A binder for this site has to meet two kinds of chemistry at once. The target, an ECF-subfamily RNA polymerase sigma-70 factor from Nocardiopsis, presents helices on which aromatic rings and valines lie beside arginines and acidic residues. Covering the oily groups is favorable, but taking water away from their charged neighbors has a cost.

The target sequence is: MRRGTAGDAYSGQRDFNALFEEHYDAVHRYARRRVGPDHADDVASEAFVVAWRRAERMPPGRELPWLYACARRITLAHLRRDQRQDLIAESLSRRPGAAVHADDADRVVERAGALAALARLTEQERELVMLVTWEGLDCRQAARVVGCTHVTARARLHRARKRLNAHMNESTPDHAPKEAAWTT

The starting antibody Fv is: VH: QITLKESGPTLVKPTQTLTLTCSFSGFSWSTSKSDVGWIRQPPGKALEWLALILGKISLFHTTSLKTRLTISKDTSKNQVVLTMTNMDPVDTATYYCARISKGEEGEGYGLGIWGQGTTVTVSS VL: ELVLTQPPSVSAAPGQKVTISCSGSSSDIEDNEVSWYQQLPGTAPKLLIYDNDKRASGIPDRFSGSKSGTSATLGITGLQTGDEADYYCGTFPDIGAQDVFGGGTELTVL

Backbone model:
Amino acid sequence: MRRGTAGDAYSGQRDFNALFEEHYDAVHRYARRRVGPDHADDVASEAFVVAWRRAERMPPGRELPWLYACARRITLAHLRRDQRQDLIAESLSRRPGAAVHADDADRVVERAGALAALARLTEQERELVMLVTWEGLDCRQAARVVGCTHVTARARLHRARKRLNAHMNESTPDHAPKEAAWTT
Amino acid sequence: QITLKESGPTLVKPTQTLTLTCSFSGFSWSTSKSDVGWIRQPPGKALEWLALILGKISLFHTTSLKTRLTISKDTSKNQVVLTMTNMDPVDTATYYCARISKGEEGEGYGLGIWGQGTTVTVSS
Amino acid sequence: ELVLTQPPSVSAAPGQKVTISCSGSSSDIEDNEVSWYQQLPGTAPKLLIYDNDKRASGIPDRFSGSKSGTSATLGITGLQTGDEADYYCGTFPDIGAQDVFGGGTELTVL
Repeated sequence: MRRGTAGDAYSGQRDFNALFEEHYDAVHRYARRRVGPDHADDVASEAFVVAWRRAERMPPGRELPWLYACARRITLAHLRRDQRQDLIAESLSRRPGAAVHADDADRVVERAGALAALARLTEQERELVMLVTWEGLDCRQAARVVGCTHVTARARLHRARKRLNAHMNESTPDHAPKEAAWTT
Repeated sequence: QITLKESGPTLVKPTQTLTLTCSFSGFSWSTSKSDVGWIRQPPGKALEWLALILGKISLFHTTSLKTRLTISKDTSKNQVVLTMTNMDPVDTATYYCARISKGEEGEGYGLGIWGQGTTVTVSS
Repeated sequence: ELVLTQPPSVSAAPGQKVTISCSGSSSDIEDNEVSWYQQLPGTAPKLLIYDNDKRASGIPDRFSGSKSGTSATLGITGLQTGDEADYYCGTFPDIGAQDVFGGGTELTVL
């Protein structure tokens, strides 16, 4: 691909350092949620190497979704190389913060059921749900991360939520906050 | 013109730690432009990428190298430092640092400026 | 492990043309920019080609690069004895810290 338009010179390491300082923690958390603490540093570091190399492709005002897209591609490549294609689903069943007390047994079962249901979605559907719910993106931003149209993302997210709700039998649908336009 | 020079010991015993320094010189660049990759070349063999540092980000090219390598910047001295622990005779090589850069005006994208290299022999 | 594959050697007479290939995966070549390096005997590598087909500063136009699918090619025309060297392809991949250099090709000018 050719360089961007005239005047699109990403001026260098000072601007990159600002980008890093602003977004590293978010990208690291994104990675940790998907590949766990053992691999999160590598995924986040690789995403910022891509950002340095491809800075001219980064849309102004949409840096974080673009960085998440890089981290997603890196995550998927790592999982494919290790032949652990369902590791995200398995990692979800071990999500940090799950209750471990015996008096929380019903909540543990409900949470495990939700994570198990999430694991049955296609990779794109699962990612859309995670991006909206955990990373806090709106549907349009999530669509950019996954690489589909906003319309497609809304349709997939809607269907994914219905499948999650039906599987869990009791969960309240978590409409994308932007799509649902909750009382905000 | 930016130039790079590697420095460090030329002979290291097995199990010792190697420390190499990449020093920058040039009049028109800032100290924040000290992003480098480290590459080595065993005698008669191909180039082998070891590690890079961009700003505060370090990336190592294999899991085995990750456990042995540390890379850091000393911007006050215009230097990047590579440390490699537990040296073995198979690590005998010429070690290069090369500037990782890109530029709007057609400068190299990638490794456009290389140091001359420093040969390190690991002798049992 | 992903590897960029180059022929070990090529040769041609002065004044002739030679091509050197570099093959890899989609994640190494098709999706990434390829660079080419010249290493004259006893010297450090020197960048020849970047971004698949752009010559580095000071490189004569008899050096050219191209990429198609999972293969990249360095072309050298008007061979000179001073072109005897090892030539390496490399990528700077978007994904993973994988091998970024090919195995090298020794060019002999006979």

All structures and changes in binding described here come from computation, not measurement. Heavy- and light-chain residues carry the prefixes H: and L:, target residues carry none, and numbering is sequential along each chain. Each variant is built on and compared with the baseline, the best design so far.

The first variant is H:D35→Q/H:I57→L/H:Y109→N. In CDR-H1, H:D35 hydrogen-bonds to Q13; in CDR-H2, H:I57 nestles among F16, F20, S45 and F48; and in CDR-H3, H:Y109 rests against R53. Introduced together, the replacements leave predicted affinity about the same, so the starting design remains the baseline. Glutamine trades Q13 for W52, leucine keeps most of isoleucine's contacts, asparagine only grazes R53, and H:I100 loses W52. Small gains and losses may cancel.

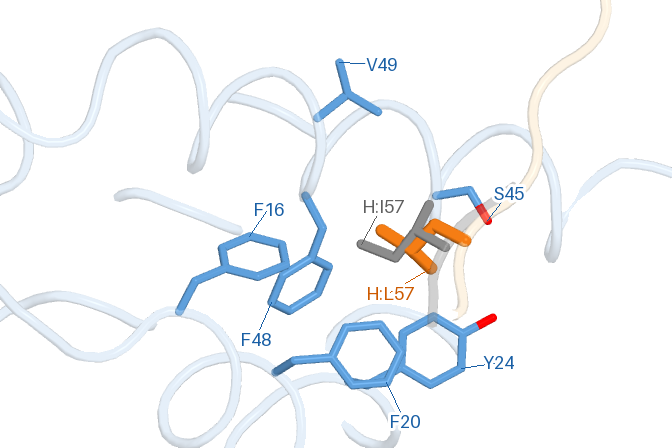
H:I57→L near F16, F20, S45 and F48, with the old side chain gray, the new one orange and target residues blue. Only one of the repeated predictions is pictured each time, with dashes for its possible hydrogen bonds; the text goes by what most predictions agree on, which may be fewer bonds.

H:D35→M/L:G96→T replaces the same aspartate and a CDR-L3 glycine whose backbone hydrogen-bonds to E46. Against the baseline, computed binding is far better, and both replacements are carried forward. Methionine lies against V49 and W52, while threonine only brushes E46, I74, A77 and R81. Nearby, H:L54 gains F16 and H:L59 gains S45. A flexible nonpolar chain probably suits this oily patch better than a carboxylate that is costly to bury, although threonine's share cannot be separated.

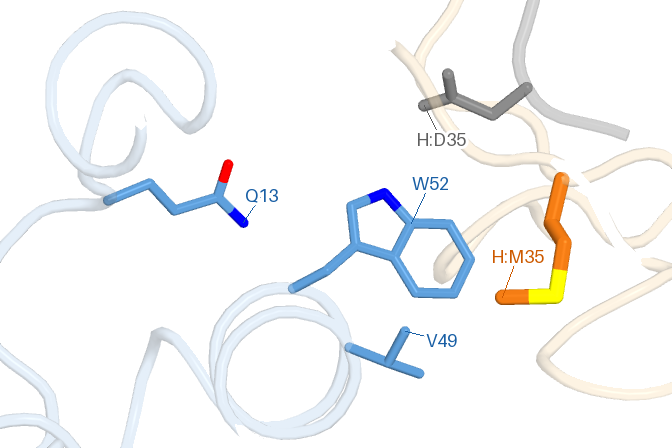
H:D35→M with Q13, V49 and W52.

H:K102→V/H:Y109→W alters CDR-H3, where H:K102 lies along W52 and H:Y109 both contacts R53 and hydrogen-bonds to its backbone. This variant is predicted to associate less readily than the baseline and is set aside. The pose shifts: valine scarcely reaches W52, and tryptophan covers W52 and R53 without the hydrogen bond. The shorter reach and missing bond may outweigh the larger ring's contact.

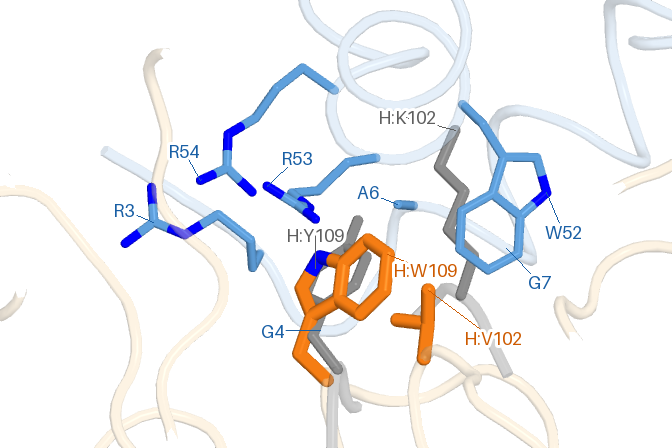
H:K102→V/H:Y109→W near W52, R53 and R54, with the old binder laid onto the new pose.

H:K102→H/H:Y109→N changes the same pair, again starting from lysine on W52 and tyrosine on R53. The modelled interaction gains strength, and this variant becomes the baseline. In a shifted pose, histidine retains W52, asparagine hydrogen-bonds to both the side chain and backbone of R53, and the H:S32 backbone bonds to W52. A small amide can both donate and accept hydrogen bonds, which plausibly helps. Yet it hardly engages R53 in the first variant, so its value seems to depend on its surroundings.

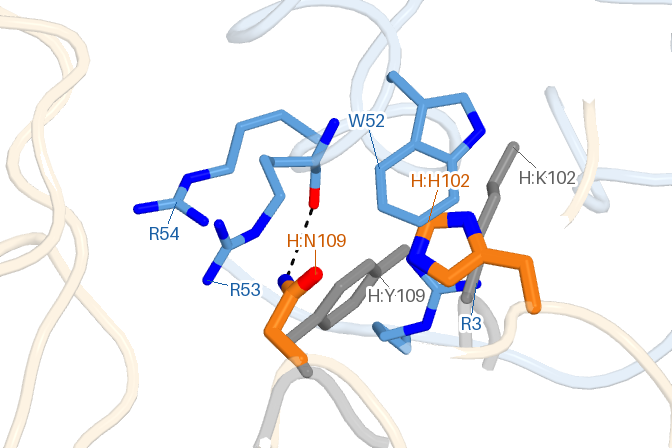
H:K102→H/H:Y109→N near W52, R53 and R54, with the old binder laid onto the new pose.

H:I57→Y/L:E33→Y replaces an isoleucine touching F16, F20, S45 and V49, and a CDR-L1 glutamate that forms salt bridges with R54 and R57. If the binder acquires both, the complex is expected to be less stable, so neither is kept. The pose moves, H:Y57 meets N17 and F20, and L:Y33 hydrogen-bonds to E56. H:L54 and H:L59 both lose V49. Lost charge pairing, a ring too bulky for isoleucine's niche, or both could be responsible.

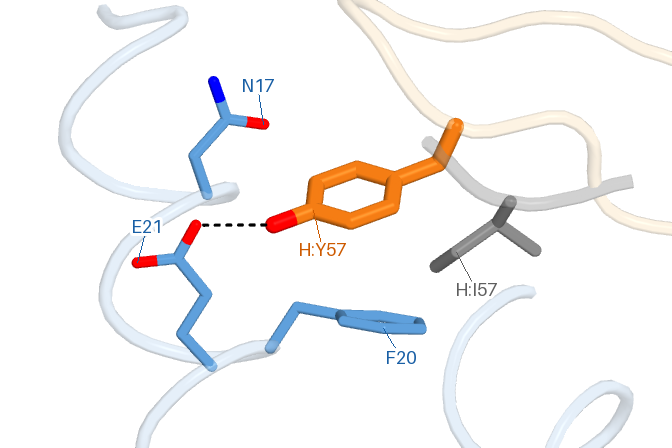
H:I57→Y beside N17, F20 and E21, with the old binder laid onto the new pose.

In H:L59→K/H:H102→Y/L:T96→K, the outgoing leucine spans S45, E46 and V49, the histidine contacts W52, and the threonine skims E46 and R81. These replacements roughly conserve predicted affinity, and the baseline stands. H:K59 forms a salt bridge with E46, tyrosine makes only glancing contact with W52, and L:K96 finds no steady partner. The new charge pair may compensate for lost nonpolar contact.

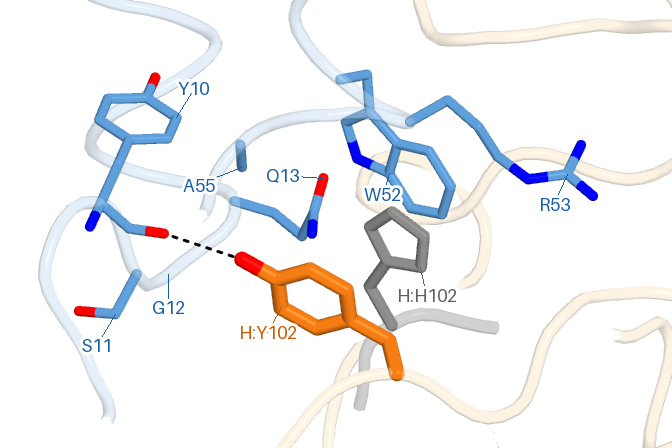
H:H102→Y with Y10, Q13, W52 and R53.

H:F60→L/H:H102→K/L:P93→D exchanges the histidine on W52 and two residues, in CDR-H2 and CDR-L3, that make no steady target contact. The computed comparison comes out better, making this the baseline. The restored lysine lies against W52 and R53 and hydrogen-bonds to the R53 backbone, though H:S32 loses its bond to W52. Lysine's hydrocarbon stem and polar tip appear well matched to this spot. H:L60 and L:D93 still have no steady partners, but they could contribute by shaping their loops.

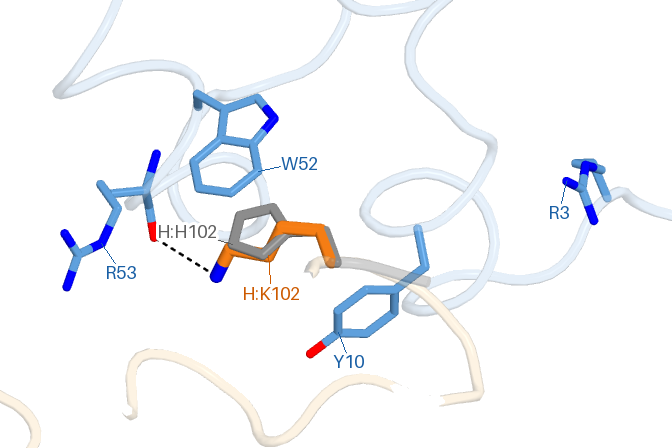
H:H102→K with Y10, W52 and R53.

H:L52→A/L:T96→I shortens a CDR-H2 leucine touching V49 and replaces the threonine at the edge of E46 and R81. The variant is predicted to associate about as readily as the baseline, which is retained. Alanine loses the target and isoleucine only grazes R81. H:L54 and L:A97 also lose V49, but H:M35 picks it up and H:S32 gains Q13 and W52, suggesting that neighbors can make up the difference.

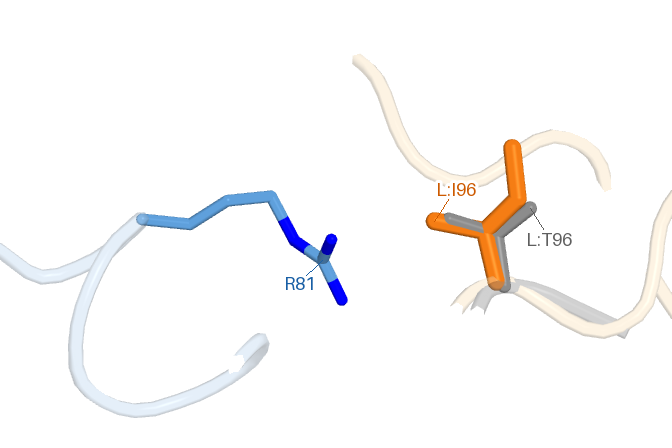
L:T96→I beside R81.

L:A97→Y/L:D99→Q falls within CDR-L3, where the alanine sits against E46 and V49 and the aspartate forms a salt bridge with R53. The modelled interaction loses a great deal of strength, and the variant is dropped. Tyrosine reaches E46, V50 and I74, but glutamine has no steady contact. In the heavy chain, H:I100 loses R53, as does the backbone of H:N109. Removing the countercharge may unsettle the arrangement around R53, and the large ring may displace its neighbors; this variant cannot distinguish the two.

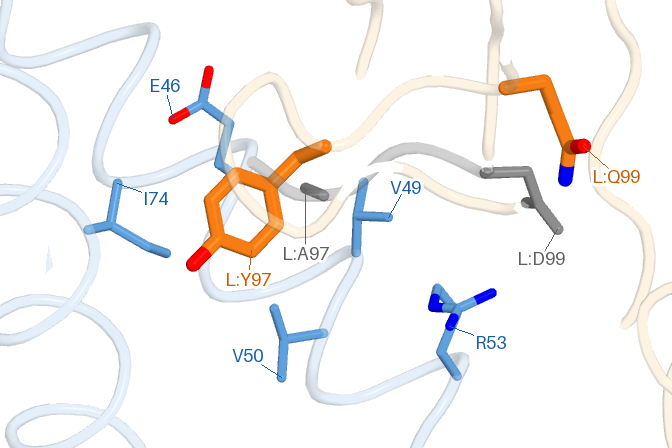
L:A97→Y/L:D99→Q with E46, V49, V50, R53 and I74.

H:S32→G/H:I100→L involves a CDR-H1 serine in faint contact with Q13 and a CDR-H3 isoleucine against W52 and R53. With both replacements, the complex is expected to be about as stable as before, and the baseline is unchanged. Glycine's backbone hydrogen-bonds to W52, and leucine keeps isoleucine's partners. Neither role seems to require the original side chain.

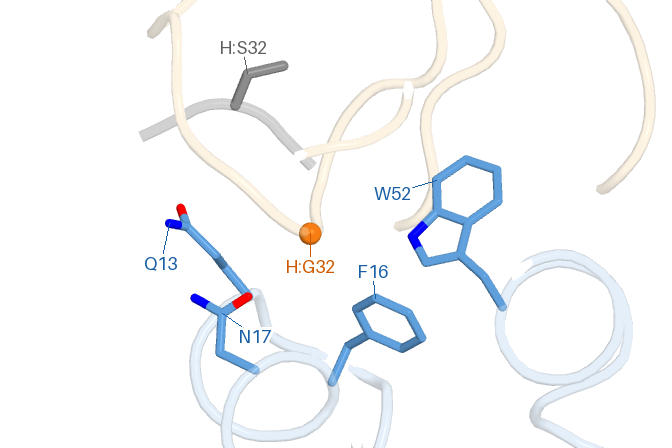
H:S32→G near Q13, F16, N17 and W52, with the old binder laid onto the new pose.

H:L59→F/L:F92→D replaces the leucine across S45, E46 and V49, along with a CDR-L3 phenylalanine that covers V49, V50 and R53 and bonds to R54 through its backbone. Together they reduce predicted affinity and are not kept. Aspartate retains R53 and forms a salt bridge with R54, while H:F59 touches only E46. Neither position now covers the valines, and H:L54 loses V49 too. New salt bridges, here and elsewhere, apparently fail to repay that loss.

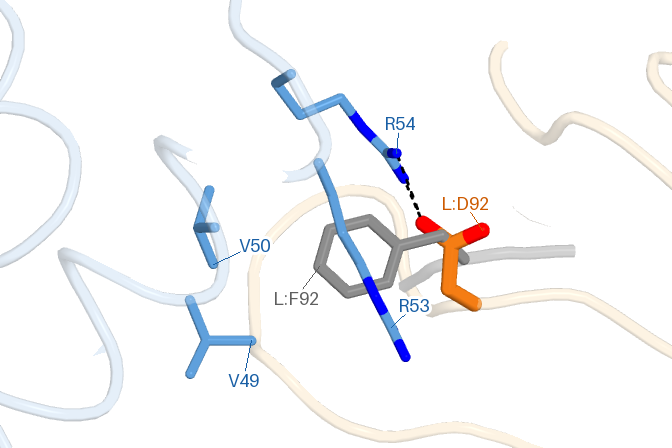
L:F92→D with V49, V50, R53 and R54.

In H:L52→F/H:N109→D/L:D31→K, the old leucine touches V49, the asparagine hydrogen-bonds to R53, and the CDR-L1 aspartate bonds to R57 through its backbone. Computed binding is about equivalent to that of the baseline, which stays. Phenylalanine makes no steady contact, H:D109 forms salt bridges with R53 and R54, and L:K31 preserves the backbone bond. Charge pairing may substitute for asparagine's hydrogen bonds, while a backbone contact can survive a reversal of side-chain charge.

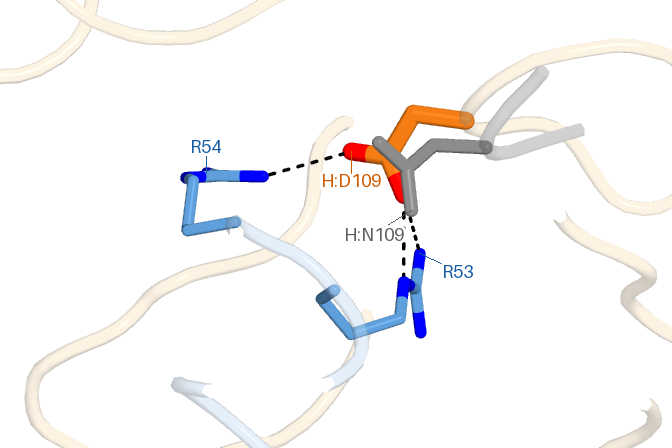
H:N109→D beside R53 and R54.

H:S32→Q/L:D94→Q replaces the serine that skims Q13 and a CDR-L3 aspartate resting on V50. The variant is predicted to associate about as readily as the baseline and is not carried forward. H:Q32 brushes N17 and W52, while L:Q94 keeps V50 and hydrogen-bonds to R54. That arginine also gains L:D31 but loses L:E33 and L:F92, so it seems merely to exchange partners.

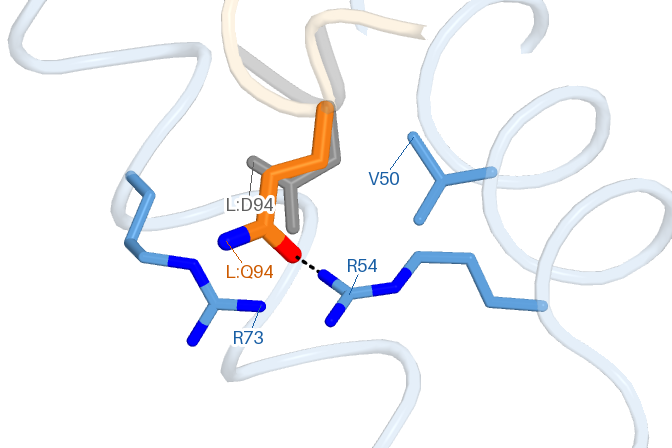
L:D94→Q with V50, R54 and R73.

H:I57→L/H:G103→E changes the isoleucine against F20, S45 and F48, and a CDR-H3 glycine just within reach of Y10. The modelled interaction keeps roughly the same strength, leaving the baseline in place. Leucine retains the same partners, and glutamate finds none. As in the first variant, the niche appears to accept either branched side chain.

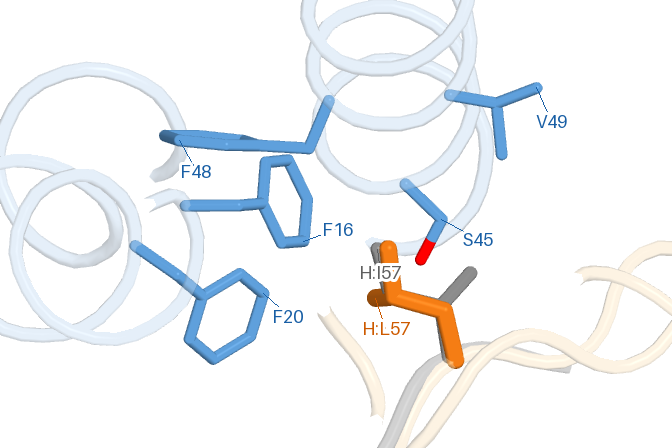
H:I57→L among F16, F20, S45, F48 and V49.

H:K56→H/H:K102→W removes a CDR-H2 lysine paired with E21 and the lysine that lies over W52 and R53 and bonds to the R53 backbone. Should the binder acquire both, the complex is expected to be less stable, so the baseline holds. Histidine has no steady contact, tryptophan covers W52 and R53 without the hydrogen bond, and H:I100 loses R53. Losing either lysine's polar interaction could account for the decline.

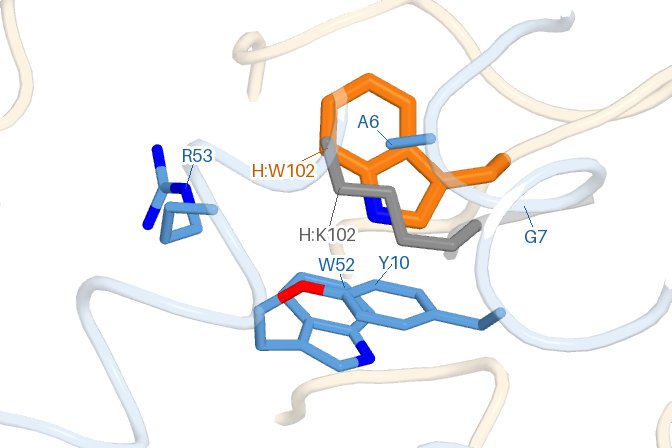
H:K102→W with Y10, W52 and R53.

The best design overall is the seventh variant, which is predicted to bind far better than the start. It carries H:D35→M/H:F60→L/H:Y109→N/L:P93→D/L:G96→T, with H:102 back at its original lysine.

Its sequence is: VH: QITLKESGPTLVKPTQTLTLTCSFSGFSWSTSKSMVGWIRQPPGKALEWLALILGKISLLHTTSLKTRLTISKDTSKNQVVLTMTNMDPVDTATYYCARISKGEEGEGNGLGIWGQGTTVTVSS VL: ELVLTQPPSVSAAPGQKVTISCSGSSSDIEDNEVSWYQQLPGTAPKLLIYDNDKRASGIPDRFSGSKSGTSATLGITGLQTGDEADYYCGTFDDITAQDVFGGGTELTVL

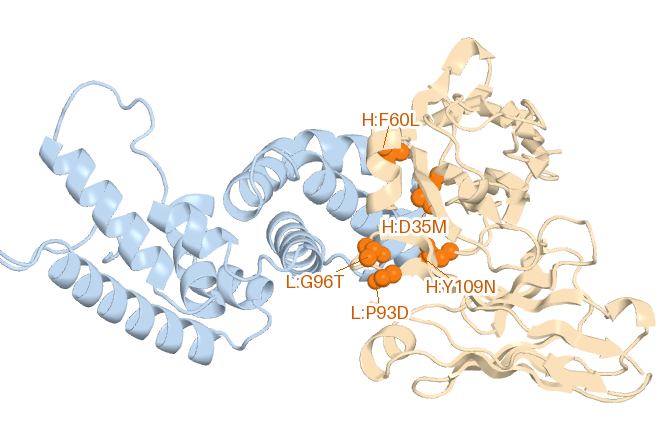
The whole final complex, with the target pale blue, the binder pale orange and side chains that differ from the start as orange spheres.

The predictions favor a binder that covers the target's oily patch and pairs with the charges around it, though every variant combines replacements, so individual preferences remain inferences. The patch of F16, F20, F48, V49, V50 and W52 suits methionine at H:35, leucine at H:54, isoleucine or leucine at H:57 and H:100, and phenylalanine at L:92. H:59 accepts leucine, or a lysine that reaches E46.

Among the charges, R53, R54 and R57 favor acids at L:33 and L:99 and asparagine or aspartate at H:109. Lysines at H:56 and framework position H:66 meet E21 and D42, and another at H:102 spans W52 and R53. H:32, H:52 and L:96 appear tolerant. The predictions argue against acids facing the oily patch at H:35 or L:92, against giving up the salt bridges of H:56, L:33 and L:99, and against adding bulk through tyrosine at H:57 or L:97 or tryptophan at H:102 or H:109.